User: The target is a chitinase from Sordariomycetes, or possibly one domain of it: MGYDYAGGFSNAAGHAANLYVNDGIPGSTPFSTDAAIRAYLAAGVPANKIVLGMPLYGRSFQNTAGLGGTFNGIGQGKWDEGVWDYKDLPRSASAKMYCDNKAQGCYSYDSSTRELISFDTPEVVKQKVAYVKKSGLGGSMFWEASGDRSGACSLIGTSNDALQFLNKSENWLAYPASRYRNIASGLRG

The starting design is a 63-residue minibinder: SDDDEILVARDVDGKGTFVIVWQPNGDIRVFFIDEDGNTTEVDASKVFVMFDRNGEVYAGVRN

The predicted pose of the binder on its target:
């Protein structure tokens, strides 16, 4: 799966899709993608049959002092309680971005509203793609397309570019000339 | 126009081709082209995108 590790069911505001554990911040990494993958491998699942899931949404925690802190409430969200599309994050101009390089998980925190939202960035996606390649996994999957951003901040586009670079694949070049834009289109809104 | 960004993905079920369009206004639109060449628009909020380890791109619909 690769996401939904923390939310309203958790004891602390934490990373919802972190790649690794960060024991230095207690409560922040109740689960990790690496731990889940290692468990599947130990159970006998071949690495090439494992697909790493990546979320195009974030999970919020309200009334918190920050990562690893207690929280009270998760907010309304857009699709479900405490769930926000990646394209709408951070939710406010006053929210600051923080990344936990040990866990490979990022979040925004707005100290004025005391709201933390865990979500992936292009940099985290690059790390997850490298993990898929290094671990011999079958691939990766994004849920769900409407939550993505265009351009350099596209997580789907970031994954495609990272795979193309690592594989020396020209998959995107079959659709002319751009990292993310390869065809003039009449579909513009 | 170079203003749209487009990704073409194979249907995970092998029934056609998905075209995923990132529009400049921030909307994402998804179209499915079946084996007969018929095009329909798909609700992008129900679309997942998958990459295999070789970089091949697939998409599918999930409720």
């Amino acid at each position: 799966m690769g996401y939904d590790y923390a939310g309203g069911f958790s004891n602390a505001a934490g990373h919802a899709a972190n790649l690794y554990v960060n024991d230095g911040i207690p409560g922040s990494t109740p689960f990790s993608t690496d731990a889940a993958i290692r468990a599947y491998l130990a159970a006998g699942v071949p690495a090439n049959k494992i697909v790493l899931g990546m979320p195009l949404y974030g999970r919020s925690f309200q009334n918190t002092a920050g990562l690893g802190g207690t929280f009270n409430g998760i907010g309304q969200g857009k699709w479900d309680e405490g769930v926000w599309d990646y394209k709408d994050l951070p939710r406010s101009a006053s929210a600051k971005m923080y990344c936990d390089n040990k866990a490979q998980g990022c979040y925004s925190y707005d100290s004025s509203t005391r709201e933390l939202i865990s979500f992936d960035t292009p940099e985290v996606v690059k790390q997850k793609v490298a993990y898929v390649k290094k671990s011999g996994l079958g691939g990766s999957m994004f849920w769900e397309a409407s939550g993505d951003r265009s351009g350099a901040c596209s997580l789907i586009g970031t994954s495609n570019d990272a795979l193309q670079f690592l594989n020396k694949s020209e998959n995107w070049l079959a659709y002319p000339a751009s990292r993310y834009r390869n065809i003039a289109s009449g579909l513009r809104g | 126009s170079d203003d749209d960004e487009i990704l073409v993905a194979r249907d995970v079920d092998g029934k056609g081709t998905f075209v995923i369009v990132w529009q400049p206004n921030g909307d994402i639109r998804v179209f499915f082209i079946d084996e007969d060449g018929n095009t329909t628009e798909v609700d992008a909020s129900k679309v997942f995108v998958m990459f295999d380890r070789n970089g091949e791109v697939y998409a599918g619909v999930r409720n």

Where does it sit?

Model: The binder's strand from Val47 to Phe51 pairs with the target's backbone between Ser140 and Ala145. Nearby lie a target loop carrying Asp148 and Ser150 and a helix carrying Ile156 and Asn160. Every structure and outcome here is computed, with nothing measured in a lab. Edited positions are always the binder's, and the residues they contact are the target's.

User: Suppose I introduce I6W, F51T and N54Y. What happens to binding?

Model: Predicted binding stays about level, so the starting design remains the working design. Trp6 reaches beyond Ile183 to a wider patch including Tyr180. Thr51 keeps the strand pairing and hydrogen-bonds to Asn160, but gives up Phe142 and Ile156, while loop residue Tyr54 loses Asn167. Gains and losses may cancel.

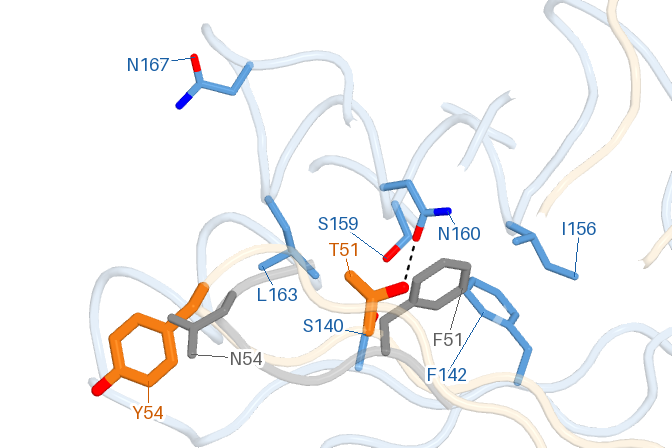
F51T and N54Y near target Phe142, Asn160 and Asn167, with old side chains gray, new ones orange and target residues blue. The close-ups each come from a single predicted structure, whose polar contacts are dashed; the discussion ignores those that don't recur across predictions.

User: Is the I28V, R53I variant better, worse or the same?

Model: Better, by prediction, and both edits carry forward. Val28 keeps Ala145 and Ser146 but leaves Asp148. Loop residue Ile53 rests against Gly138, replacing a backbone hydrogen bond there. Removing a positive charge near target Lys133 may help, though neither edit is isolated.

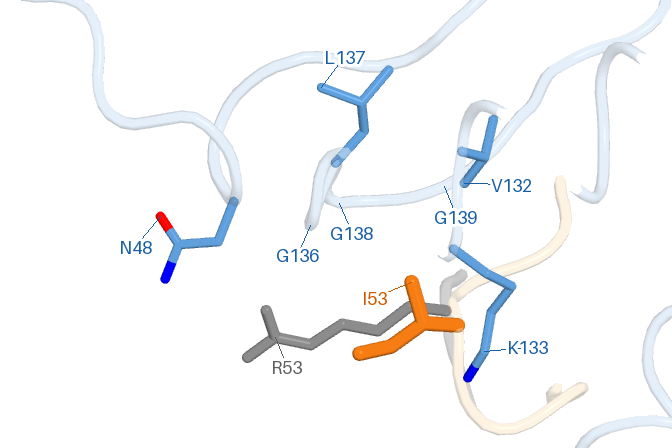
R53I near target Lys133, Leu137 and Gly138.

User: Claim: adding V8E, S45R and M50F leaves binding about equal. True or false?

Model: False; predicted binding improves, and this becomes the working design. Glu8 lets go of Tyr180, while loop residue Arg45 lies against Trp79, as serine did. On the pairing strand, Phe50 keeps the target's Val51 and trades Met141 for Gly139. Arginine can stack on tryptophan, and glycine leaves room for a ring, but the binder also shifts, so the cause is uncertain.

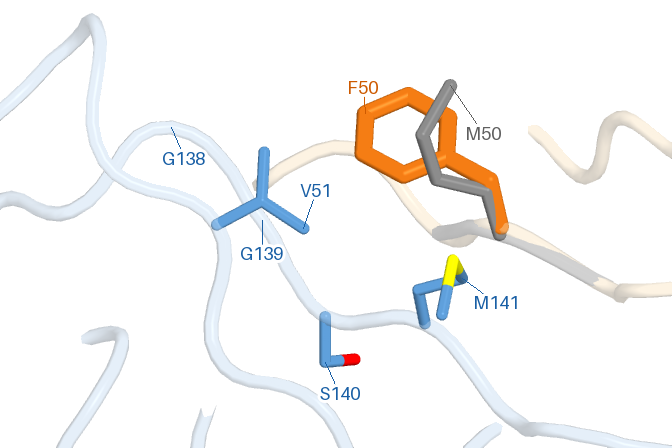
M50F near the target's Val51, Gly139 and Met141.

User: Is the A44T, V49Y variant a weaker or stronger partner?

Model: Far weaker, the prediction suggests, with no reliable placement on the target, so it is dropped. Ala44 sat against Ser146, and Val49 paired with Phe142 while touching Ile156. Larger side chains may not fit these close contacts.

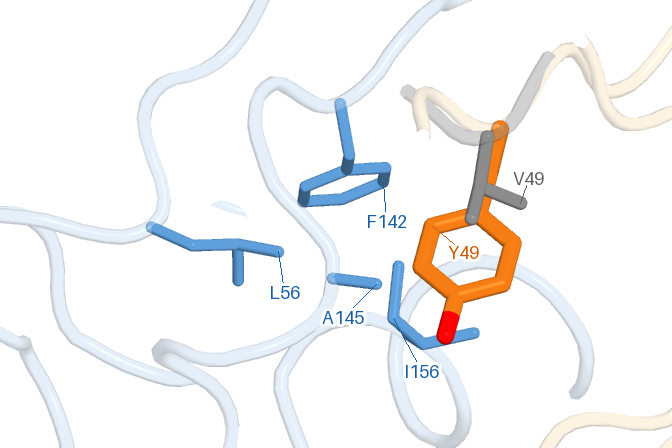
V49Y near target Phe142, Ala145 and Ile156.

User: Does the E5T, W22G, N54Q version beat the working design?

Model: No, it is predicted to bind less well. Thr5 loses Ser150 and Gly151. Trp22 hydrogen-bonded to Asp148 and Arg149 and covered Ser150 and Ile156, whereas glycine only grazes Ser150. Gln54 keeps its backbone bond to Asn167, so the lost grip on the target loop is the likelier cause.

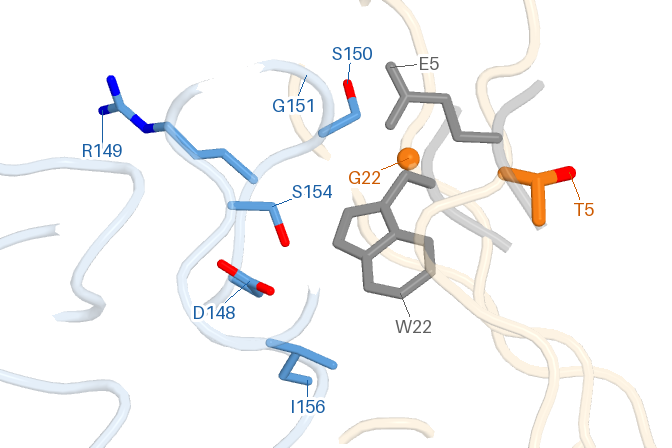
W22G and E5T near target Asp148, Ser150 and Gly151.

User: What happens if I introduce R45Y, V47I and F51M?

Model: Predicted binding decreases. Tyr45 still meets Trp79, and Ile47 still pairs with Ala145. Met51 keeps most of phenylalanine's partners but loses Leu163, and the binder's Ala44 loses its backbone bond to Ser146. These modest changes single out no culprit.

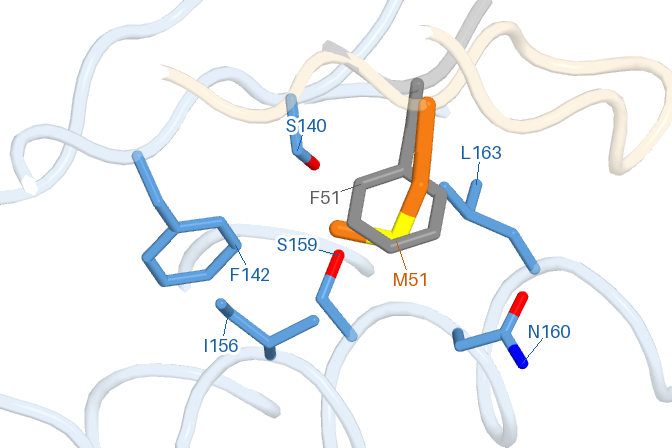
F51M near target Phe142, Ile156 and Leu163, with the old binder laid onto the new pose.

User: Is G26S, A44K, N54E better, worse or the same?

Model: Much worse in the prediction, and the binder shifts. Ser26 keeps the backbone bond to Lys87, but Glu54 loses the one to Asn167. Lys44 gives up alanine's backbone bond to Ser146 and brings positive charge close to Lys87, so crowding and repulsion are plausible.

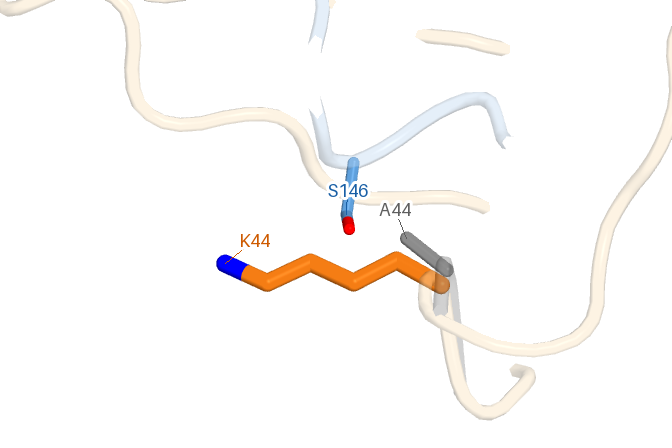
A44K beside target Ser146, with the old binder laid onto the new pose.

User: Claim: the E8L, F51Y, N54L variant binds about as well as the working design. True?

Model: False; it is expected to bind worse. Leu8 gains Tyr175 and Tyr180, but Tyr51 loses Phe142 and Ser159, and Leu54 loses Asn167. Tyrosine's added hydroxyl may fit poorly between the target's strand and helix.

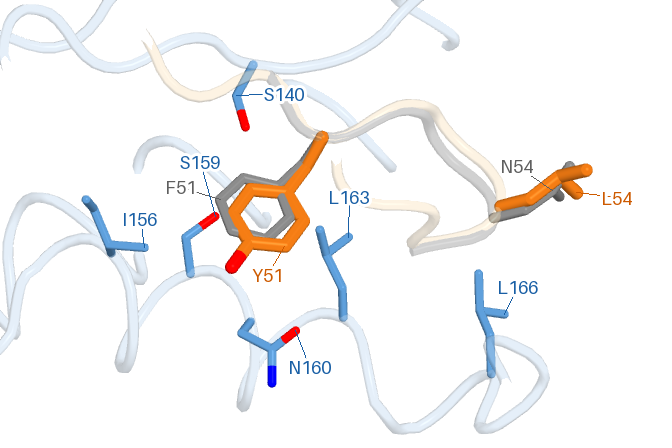
F51Y and N54L near target Ile156, Asn160 and Leu163, with the old binder laid onto the new pose.

User: Do R45T, V49M and I53T make a weaker or stronger partner?

Model: Weaker, as modelled. Thr45 still touches Trp79, Met49 keeps Ile156 and adds side-chain contact with Phe142, and Thr53 leans on Lys133 instead of Gly138. The contacts don't explain the drop, though methionine favors a strand less than valine does.

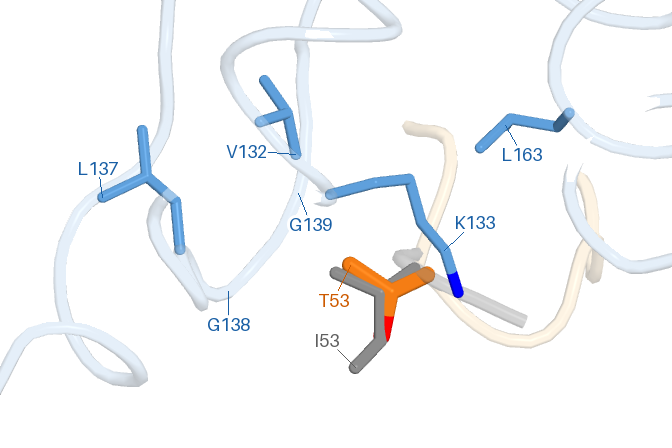
I53T near target Lys133 and Gly138, with the old binder laid onto the new pose.

User: Is the V28K, F51K version a better binder?

Model: No, it is predicted to be far poorer and finds no convincing pose. Val28 lay against Ala145 and Ser146, and Phe51 among Phe142, Ile156 and Leu163. Burying charge at such largely nonpolar spots is probably costly.

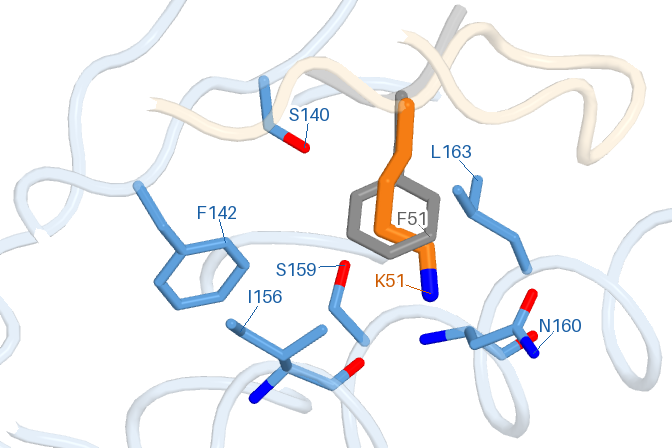
F51K near target Phe142, Ile156 and Leu163, with the variant laid onto the earlier design's pose.

User: What happens to binding with D27S, V30H and R45H?

Model: Predicted binding falls steeply, leaving no dependable pose. Asp27 and Val30 only brushed Lys87 and Ala145, while Arg45 lay against Trp79. Histidine might replace arginine poorly or disturb the binder's own strand at 30, but the cause is unresolved.

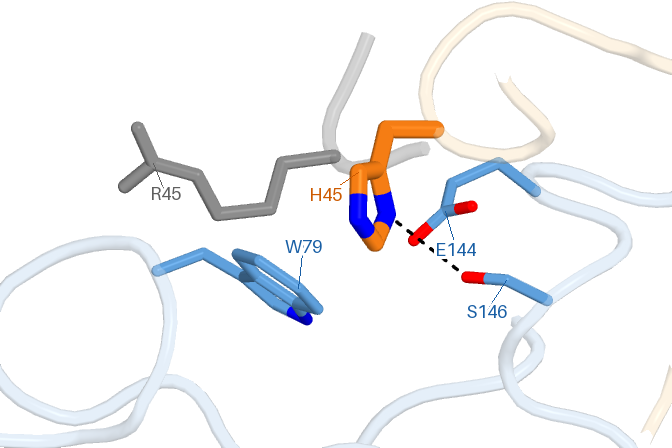
R45H near target Trp79, Glu144 and Ser146.

User: Is W22Y, F51V, V57N better, worse or the same?

Model: Better, as computed, and all three join the working design. Tyr22 leaves Ile156 but keeps the hydrogen bond to Asp148. Val51 retains the strand pairing and Phe142 while releasing the helix. There, Asn57 hydrogen-bonds to Asn160, which valine only grazed, and the binder's Leu7 reaches Ile156. Binder Arg45 also gains Glu144. A compact strand residue with a polar neighbor may suit this spot, though the credit cannot be divided.

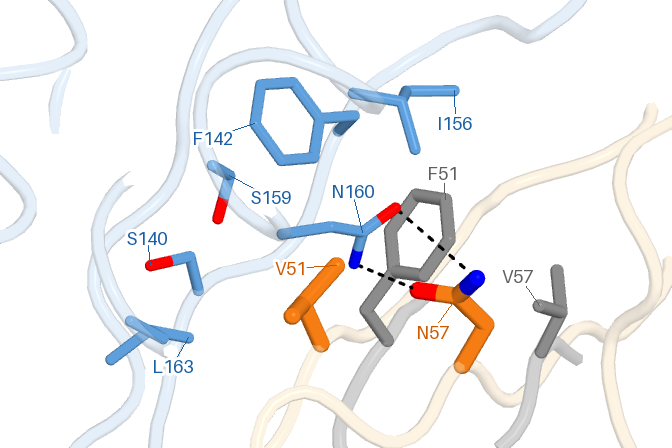
F51V and V57N near target Phe142, Ile156 and Asn160.

User: Claim: S1W, I33M and R45N leave binding about equal. True or false?

Model: False; predicted binding is far worse. Trp1 and Met33 both reach Tyr180 from positions that had no steady contact. Asn45, however, loses Trp79 and only skims Glu144, suggesting that the new nonpolar contacts cannot replace arginine's reach.

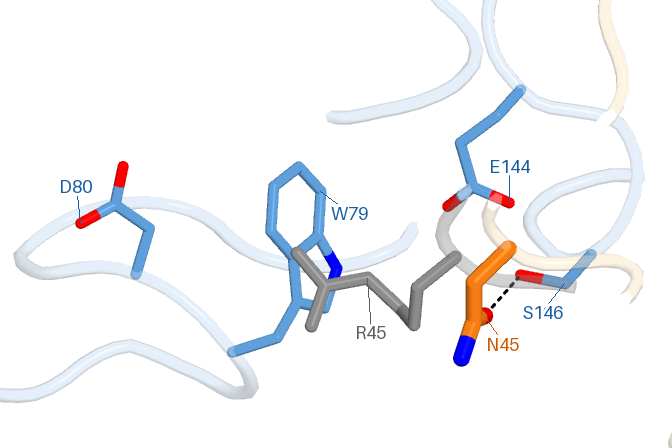
R45N near target Trp79 and Glu144.

User: Is E8K, V49L, V51Y weaker or stronger?

Model: Much weaker, by prediction. Lys8 loses a faint contact with Ile183, Leu49 adds Ala145, and Tyr51 trades Phe142 for Ile156 and Asn160. Both strand positions stay paired, but the binder shifts and its Leu7 loses Ile156. The extra bulk may push it out of place.

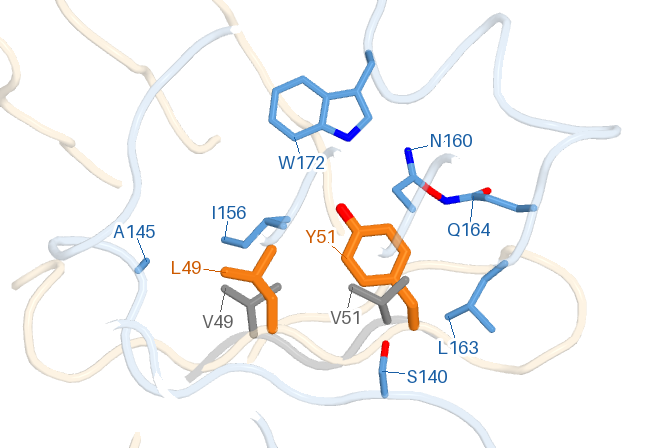
V51Y and V49L near target Ala145, Ile156 and Asn160.

User: Does E5V with R45K improve on the working design?

Model: No, it is expected to be poorer. Val5 keeps Ser150 but loses glutamate's hydrogen bond to the Gly151 backbone. Lys45 keeps Trp79 and forms a salt bridge with Glu144, so positive charge there does not guarantee a gain.

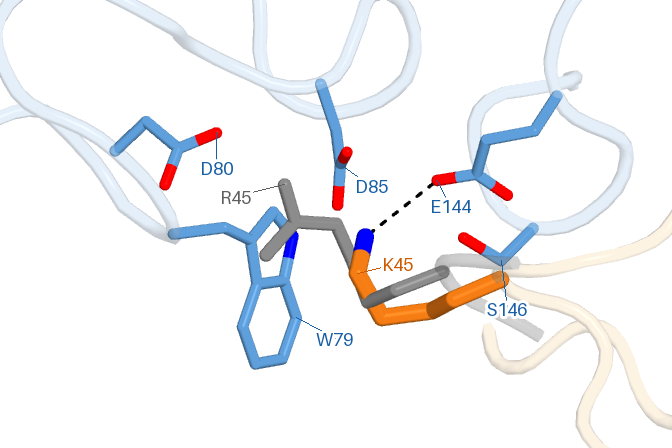
R45K near target Trp79 and Glu144.

User: Suppose I introduce R45W and G55F. What happens?

Model: Predicted binding drops sharply. Trp45 loses Trp79 and only brushes Glu144. Phe55 keeps glycine's backbone bond to Asn160 and adds Leu163, Gln164 and Asn167, but the binder's Val51 slips from Phe142. The new ring may wedge the strand away from the target.

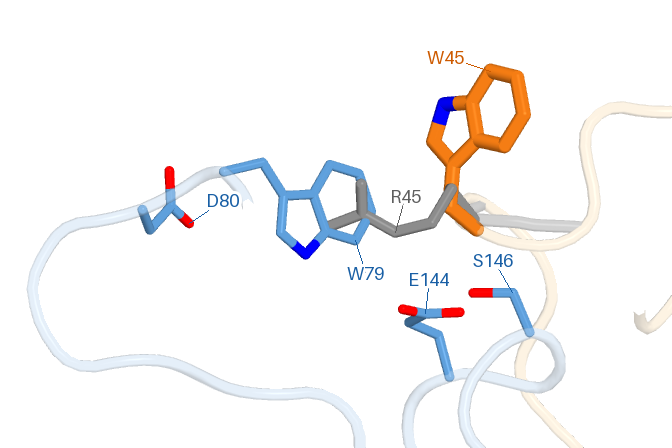
R45W near target Trp79, Glu144 and Ser146.

User: Is E5V with D27Q better, worse or the same?

Model: Worse, as modelled. Gln27 grazes Lys87 much as aspartate did. Val5 adds Ala174 but again lacks the bond to Gly151, which a nonpolar side chain cannot make. That is the likelier cost, although E5V never appears alone.

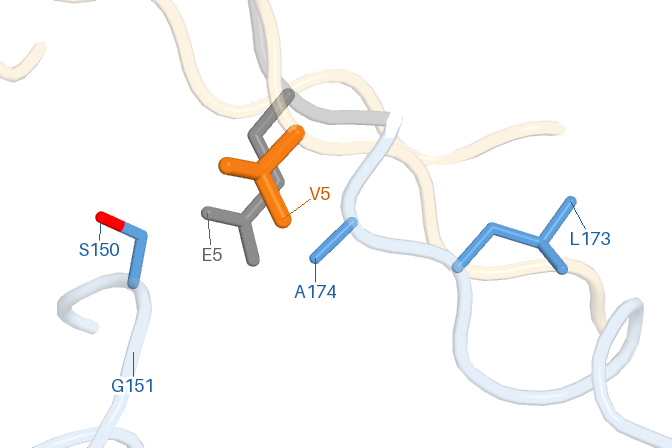
E5V near target Ser150, Gly151 and Ala174.

User: Which design is best overall?

Model: The working design, carrying V8E, W22Y, I28V, S45R, M50F, F51V, R53I and V57N. It has a confidently modelled interface and is predicted to bind far better than the start: SDDDEILEARDVDGKGTFVIVYQPNGDVRVFFIDEDGNTTEVDARKVFVFVDINGENYAGVRN

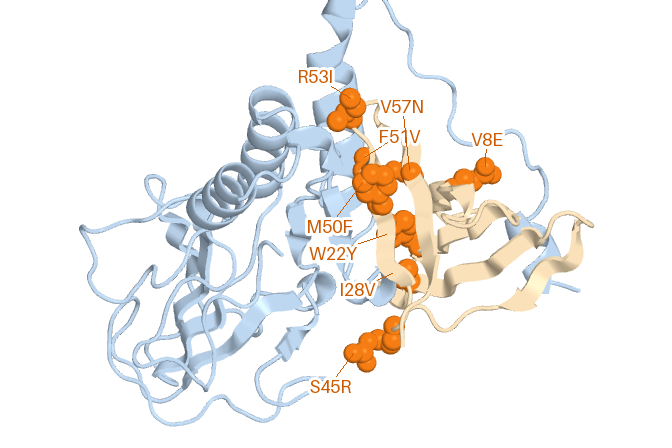
The final complex, with the target pale blue, the binder pale orange and side chains that differ from the start as orange spheres.

User: So what does this target want from a binder?

Model: The predictions favor a strand whose positions 47, 49 and 51 pair with target Ala145, Phe142 and Ser140, with compact valines at all three. Between them, binder Phe48 covers target Met141 and Trp143, and Phe50 lies over Gly138 and Gly139.

Around that core, they favor a small residue at 44 against Ser146, arginine at 45 reaching Trp79 and Glu144, and a hydrogen-bonding aromatic at 22 for Asp148. Glutamate at 5 suits the Gly151 backbone, isoleucine at 53 suits Gly138, and asparagine at 57 suits Asn160.

They disfavor enlarging 44 or 49, lysine at 28 or 51, tyrosine at 51, and replacing Glu5 or Arg45. Added nonpolar contact around target Tyr180 brings no evident gain. Since edits always come in groups, these preferences are inferences.